# A nanobody against an anti-sigma factor antagonist from Jatrophihabitans

The nanobody covers a mostly helical surface of its target, an anti-sigma factor antagonist from Jatrophihabitans. Two helical stretches and their adjoining loops present aliphatic side chains interspersed with polar and acidic ones. All structures and effects described here come from computation, and none has been confirmed by experiment.

Target sequence: MSSLSLSARRENGTAVLSLDGELDLATVPALRDTALAELGEPGTATLVLDLARLTFLDSTGIGCWIELRNHAEGAGKELALRAVPAAARRTVTIAGLAPVFGIDAS

Starting nanobody: QVQLQESGGGLVQPGGSLRLSCAASGSISSFAIMGWYRQAPGKQRELVAAILNDGATYYADSVKGRFTISRDNAKNTVYLQMNSLKPEDTAVYYCTALQGAGEEKYWGQGTQVTVSS

Modelled complex:
């Protein structure tokens, strides 16, 4: 049974949401709901997903990140990823989506 | 193994429309991600649009609002509806598919789209 813990903090127009655990079909709803709430805050210009403690990522997780990025752009805001683990970087790069998230594919 | 076959390319005037299709054949499970890349002469190949098996989509900024990607999972086919075409959209368009584990990525041979006044 997969699990994901989320913690949020805010600094100067930036909300930072730290992901701890597994991002997959079972845990995507929690991330989506929390991230949309943060993006909905009037003072938030950028939502950063801190991935330092992310231990698993599949295509449903990538889909969630694309959905969140699309929502942020529609609201005139930005989604960014930080501390992308090597396995997650590889998965995103193989998918061809590294440039979408500003990830160096090298 | 898996083969991808693009169709629907051609010559079109600016402002026109084309619909690209890409059918996957061979022994296949469902693909996690299908998409379209393009490569114009002298340029690097770029991702145009992608669609995941959960329906999430991505579009490059240069095509957003003009192109629509869709898929038929029962047929393992992805489509790219290209409206309001511009000369800058002239390129070879390549279909791609990535299987569920994210380790096998397949490419089509490409189909030419030429937008010329």
């Amino acid at each position: 049974m997969s699990s994901l813990s989320l913690s949020a903090r805010r600094e100067n127009g930036t909300a930072v949401l730290s992901l701890d655990g597994e991002l997959d079909l079972a845990t995507v709803p929690a991330l989506r709901d929390t991230a949309l709430a943060e993006l909905g805050e009037p003072g938030t210009a950028t939502l950063v997903l801190d991935l330092a403690r992310l231990t698993f990522l599949d295509s449903t997780g990538i889909g969630c990140w694309i959905e969140l990025r699309n929502h942020a752009e529609g609201a005139g805001k930005e989604l960014a990823l930080r501390a992308v683990p090597a396995a997650a970087r590889r998965t995103v790069t193989i998918a061809g989506l590294a440039p979408v998230f500003g990830i160096d594919a090298s | 193994q898996v083969q991808l076959q693009e169709s629907g390319g051609g010559l079109v005037q600016p402002g026109g429309s084309l619909r690209l299709s890409c059918a996957a054949s061979g022994s296949i499970s469902s693909f996690a991600i299908m998409g379209w890349y393009r490569q114009a002469p002298g340029k690097q190949r770029e991702l145009v649009a992608a669609i995941l098996n959960d329906g999430a989509t991505y579009y490059a900024d240069s095509v957003k609002g003009r192109f629509t990607i869709s898929r038929d999972n029962a047929k393992n086919t992805v489509y790219l509806q290209m409206n309001s075409l511009k000369p800058e959209d002239t390129a070879v368009y390549y279909c791609t598919a990535l299987q569920g584990a994210g380790e096998e990525k397949y490419w089509g041979q490409g189909t030419q789209v030429t937008v010329s006044s």

Residues are numbered sequentially along each chain, not by an antibody scheme. Every substitution is in the nanobody.

## 1. A56S

A56S makes a poorer predicted binder than the starting design. A56, in CDR2, rests against target G63, where the lack of a side chain exposes the helix surface. The mutant cannot be placed reliably, and a plausible reason is that a hydroxyl suits this close fit less well than a methyl group.

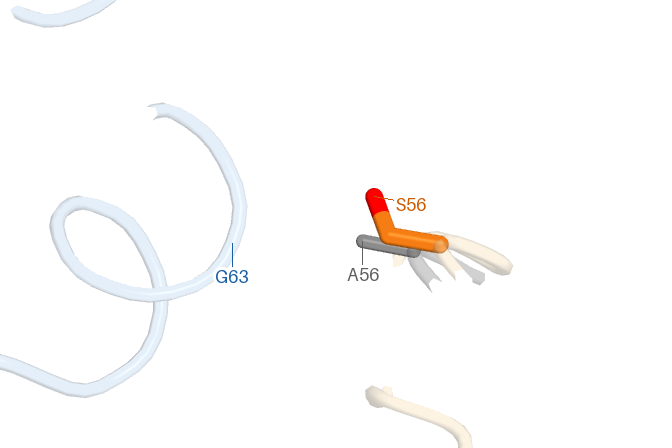
A56S beside target G63, with the old side chain in gray, the new one in orange and target residues in blue. Throughout, dashed lines are the polar contacts of just the one model drawn; the text counts only contacts that most of the models share.

## 2. I33M + Y58E

With I33M + Y58E, computed binding goes down. I33 in CDR1 touches target A95, and Y58 in CDR2 lies on target L97 and V100. Glutamate brings a charge to that nonpolar patch, while methionine trades a branched chain for a flexible one. The mutant has no dependable binding mode, and either change could be responsible.

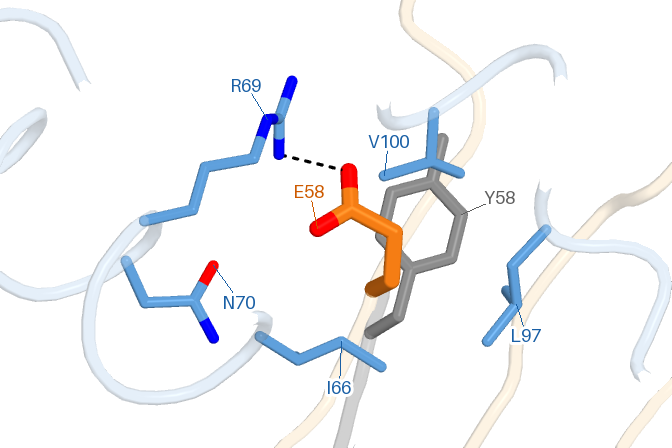
Y58E with target I66, R69, N70, L97 and V100.

## 3. K105Q

K105Q comes out behind in the prediction. K105, in CDR3, donates a hydrogen bond to the backbone of target I94. Glutamine can also donate, but it is shorter and neutral, so reach or charge may matter. Its own contacts remain uncertain.

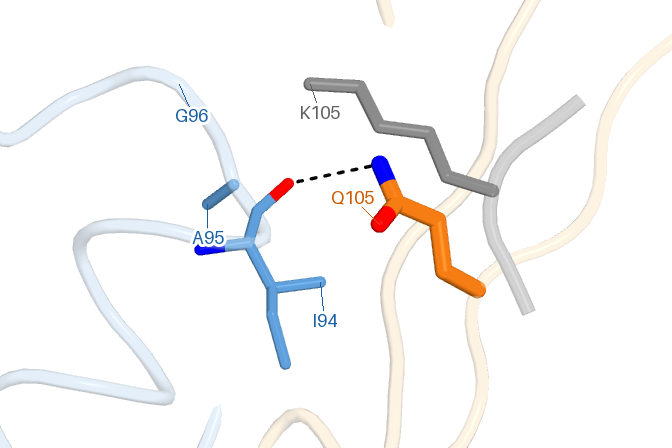
K105Q near target I94, A95 and G96.

## 4. L52W + L98V

The modelled interaction gets much stronger with L52W + L98V. In CDR2, L52 meets only target I62 and G63. Tryptophan keeps both, extends to S59, I66 and L97, and hydrogen-bonds to the S59 backbone. In CDR3, V98 retains leucine's contact with target I94 but gives up A95, while nanobody A56 now meets target E67.

The broader nonpolar coverage at position 52 is an attractive explanation, although neither substitution is tested alone. This mutant becomes the best design so far.

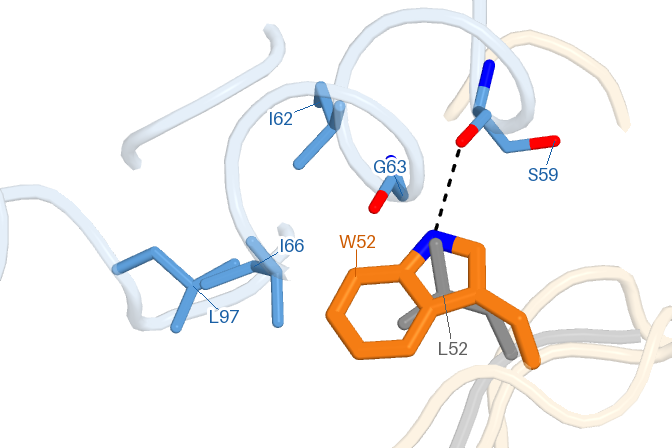
L52W against target S59, I62, G63, I66 and L97.

## 5. A56S

On the new background, A56S underperforms badly in silico. The alanine now sits against target E67, yet serine again leaves the docking unresolved. Having a polar neighbor evidently does not ensure that a hydroxyl finds a useful hydrogen bond.

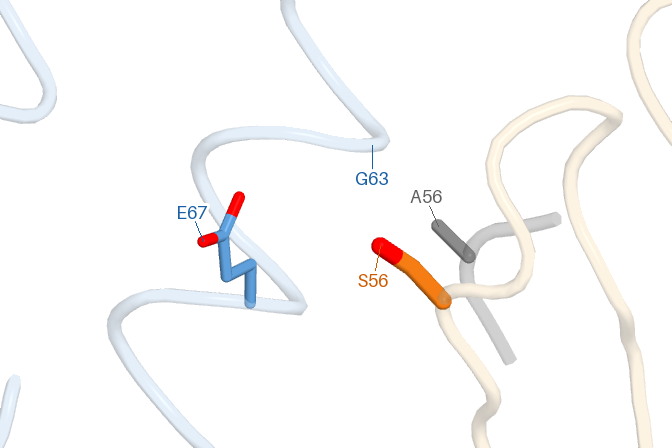
A56S between target G63 and E67.

## 6. I33S

Computed binding drops sharply with I33S. In the best design so far, this CDR1 isoleucine leans on target S59. Serine removes most of its hydrocarbon bulk, which may support neighboring nanobody residues as well as touch the target. No trustworthy arrangement emerges.

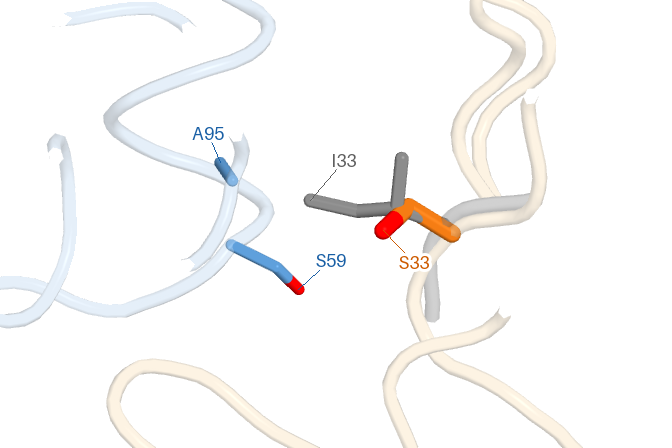
I33S laid onto the earlier design's pose, near target S59 and A95.

## 7. E103V

E103V is a far poorer predicted binder. E103, in CDR3, only grazes target I94, and the valine mutant has no settled position on the target. So slight a contact does not explain the loss, which might instead involve charge or loop shape.

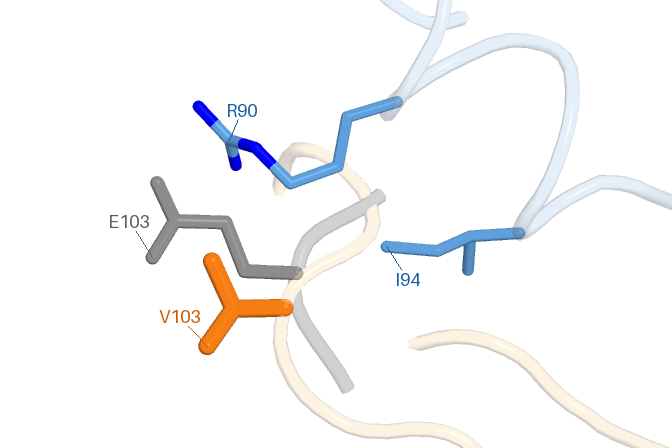
E103V laid onto the earlier design's pose, near target R90 and I94.

## 8. K105L

K105L falls well behind in the prediction. Lysine both lies along target I94 and hydrogen-bonds to its backbone. Leucine could supply nonpolar contact but has no side-chain donor, and the complex becomes uncertain. As with glutamine, the result suggests a need for a long chain with a charged tip.

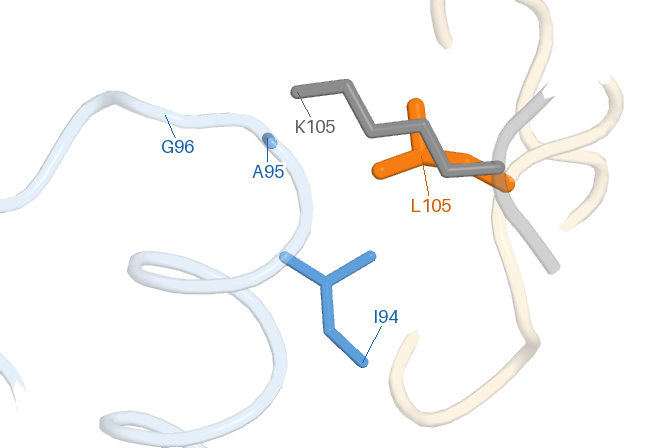
K105L near target I94, A95 and G96.

## 9. F31L

Computed binding goes up with F31L. Neither phenylalanine nor leucine at this CDR1 position touches the target consistently, and nanobody W52 loses its packing against target S59. The contacts do not account for the gain, which may be indirect. L31 joins W52 and V98 in the best design so far.

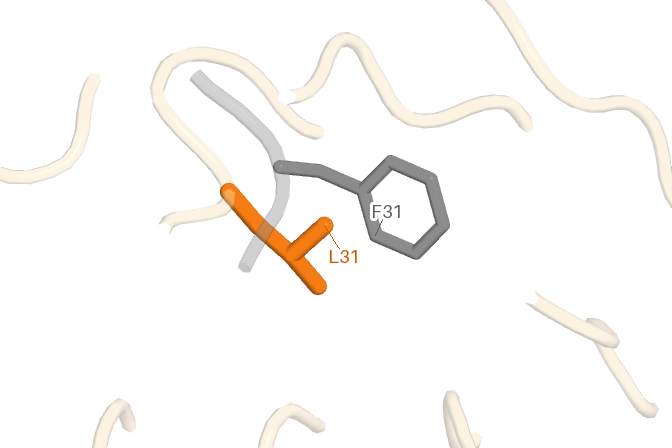
F31L, with no target residue close enough to be drawn.

## 10. Y58D + G102A

The modelled interaction becomes much weaker with Y58D + G102A. Y58 covers target I66, L97 and V100, while G102 in CDR3 brushes target S59 and I94. Aspartate is a poor chemical match for the first patch, and alanine may restrict the loop. The mutant docks unreliably, so the two effects cannot be separated.

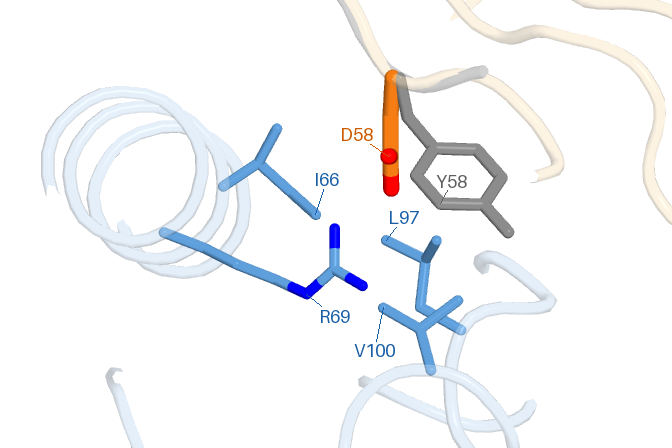
Y58D laid onto the earlier design's pose, with target I66, R69, L97 and V100.

## 11. V98F

V98F underperforms by a wide margin in silico. V98 at this stage makes only a glancing contact with target S59. A larger side chain could in principle reach more surface, but the model finds no convincing placement. The ring may be hard to accommodate alongside the bulky nanobody W52.

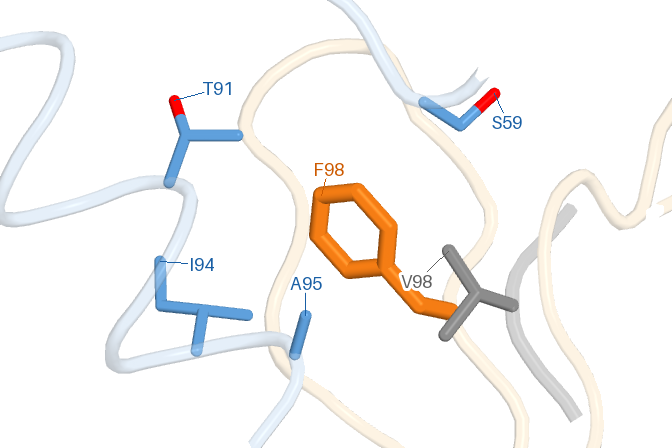
V98F with target S59, T91, I94 and A95.

## 12. T57I + A101F

T57I + A101F yields a much poorer predicted binder. Both original residues hydrogen-bond through their backbones: T57 in CDR2 to target N70, and A101 in CDR3 to the backbone of target S59. Such bonds can survive a change of side chain, but only if the close approach is preserved. Either replacement might disturb it, and the mutant's contacts are undetermined.

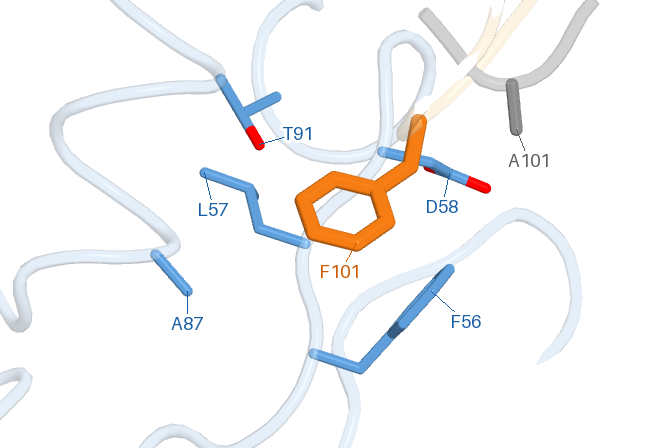
A101F near target F56, L57, D58, A87 and T91.

## 13. W52Y + K105V

Computed binding goes down steeply with W52Y + K105V. W52 spans target I62, G63, I66 and L97 and bonds to the S59 backbone, while K105 bonds to the I94 backbone. Tyrosine changes the ring's shape and donor position, and valine has no side-chain donor. No clear binding mode remains. Given the earlier substitutions at 105, valine alone might suffice for the loss.

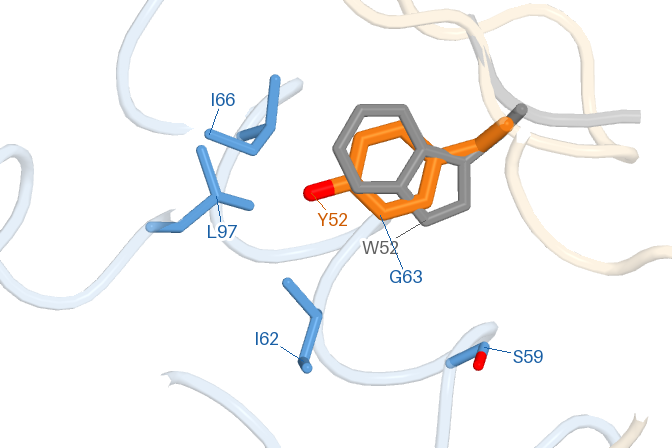
W52Y laid onto the earlier design's pose, with target S59, I62, G63, I66 and L97.

## 14. W52M + G100W

W52M + G100W comes out ahead in the prediction. Methionine keeps target G63, I66 and L97 but loses I62 and the hydrogen bond to S59, so that bond appears dispensable. In CDR3, where G100 hardly reaches target S59, tryptophan spreads over L57, D58, S59, I62, A87, A88 and T91.

Nanobody I33 shifts from target S59 to T91, A95 and L97, and Y58 loses target I66. The gain may reflect this repacking as a whole. Both substitutions enter the best design so far.

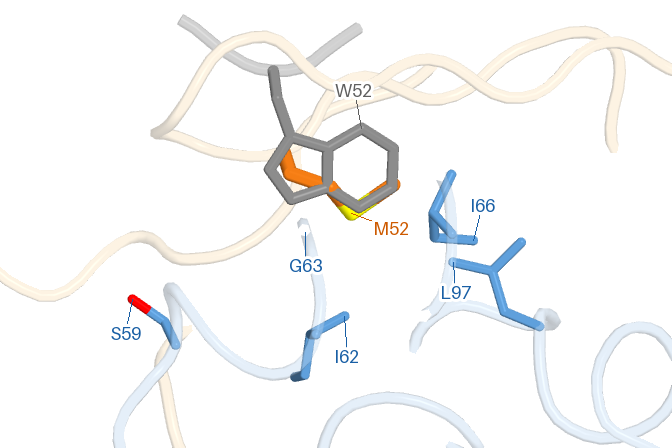
W52M against target S59, I62, G63, I66 and L97.

## 15. V98F + W100G

The modelled interaction strengthens again with V98F + W100G. V98 by now contacts target T91, I94 and A95, and phenylalanine adds S59. Glycine gives up the tryptophan's broad footprint but forms a backbone-to-backbone hydrogen bond with target S59. Nanobody L31 now reaches target L25 and T60 and bonds to S59 through its backbone, while I33 leaves T91, A95 and L97.

This sequence differs from mutant 11 only in having methionine rather than tryptophan at 52. The value of F98 therefore depends on that position, perhaps because a slimmer chain leaves room for the ring. The mutant becomes the best design so far.

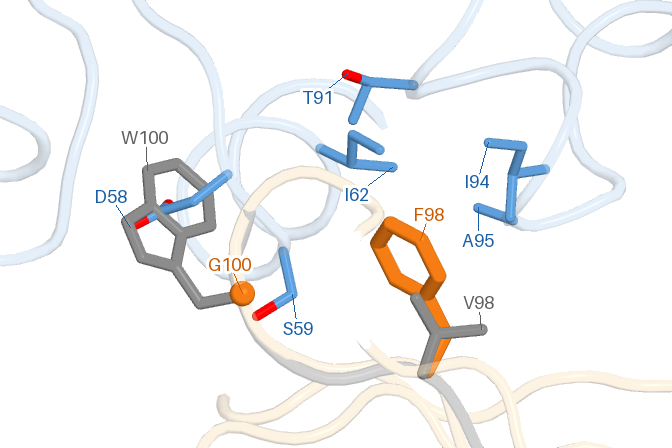
W100G and V98F, with the old binder laid onto the new pose, near target D58, S59, I62, T91, I94 and A95.

## 16. I33D + G100A

I33D + G100A is a far poorer predicted binder. I33 lies against target S59 and I62, where aspartate would put a charge beside hydrocarbon. Alanine might hinder the backbone bond between G100 and target S59, although the earlier tryptophan shows that position 100 can take a side chain in another setting. The docking is ambiguous, and neither change is isolated.

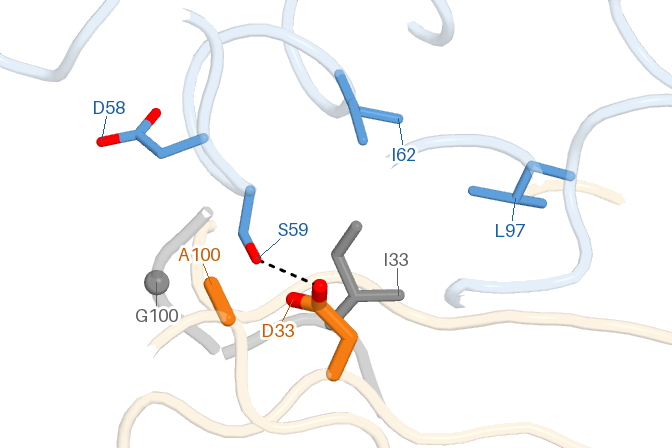
I33D and G100A near target D58, S59, I62 and L97.

## What the target favors

The best design overall is mutant 15, which carries F31L + L52M + L98F relative to the start. It is a far better predicted binder, with a confidently modelled interface.

Final nanobody: QVQLQESGGGLVQPGGSLRLSCAASGSISSLAIMGWYRQAPGKQRELVAAIMNDGATYYADSVKGRFTISRDNAKNTVYLQMNSLKPEDTAVYYCTAFQGAGEEKYWGQGTQVTVSS

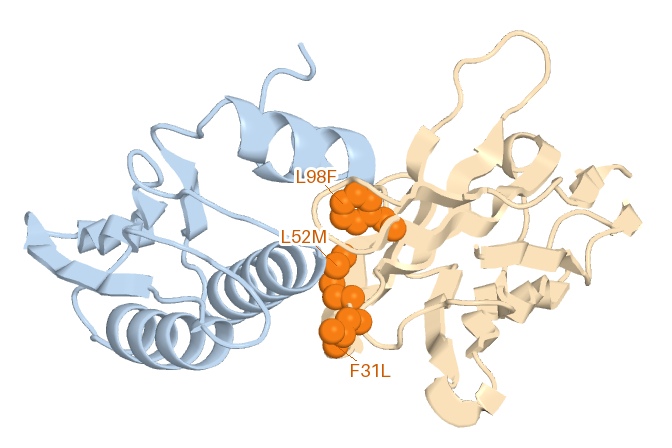
The final complex, with the target in pale blue, the nanobody in pale orange and side chains that differ from the start as orange spheres.

The predictions favor nonpolar coverage of the target's helices. Flexible M52 lies on target G63, I66 and L97, and aromatic F98 on target S59, T91, I94 and A95. Around them, aliphatic L31 meets target L25 and T60, branched I33 meets S59 and I62, and the Y58 ring covers L97 and V100. Small A56 fits against target I66 and E67.

Hydrogen bonds involving backbone atoms complete the interface: nanobody L31 and G100 to target S59, T57 to N70, A101 to T91, and the long, charged K105 to I94.

The predictions disfavor serine at nanobody positions 33 and 56, valine at 103, and every tested replacement of K105. Acids at 33 or 58 and bulk at 101 also look unpromising, though they appear only in double mutants. Above all, the models favor choosing large side chains together, since F98 does well with M52 and poorly with W52.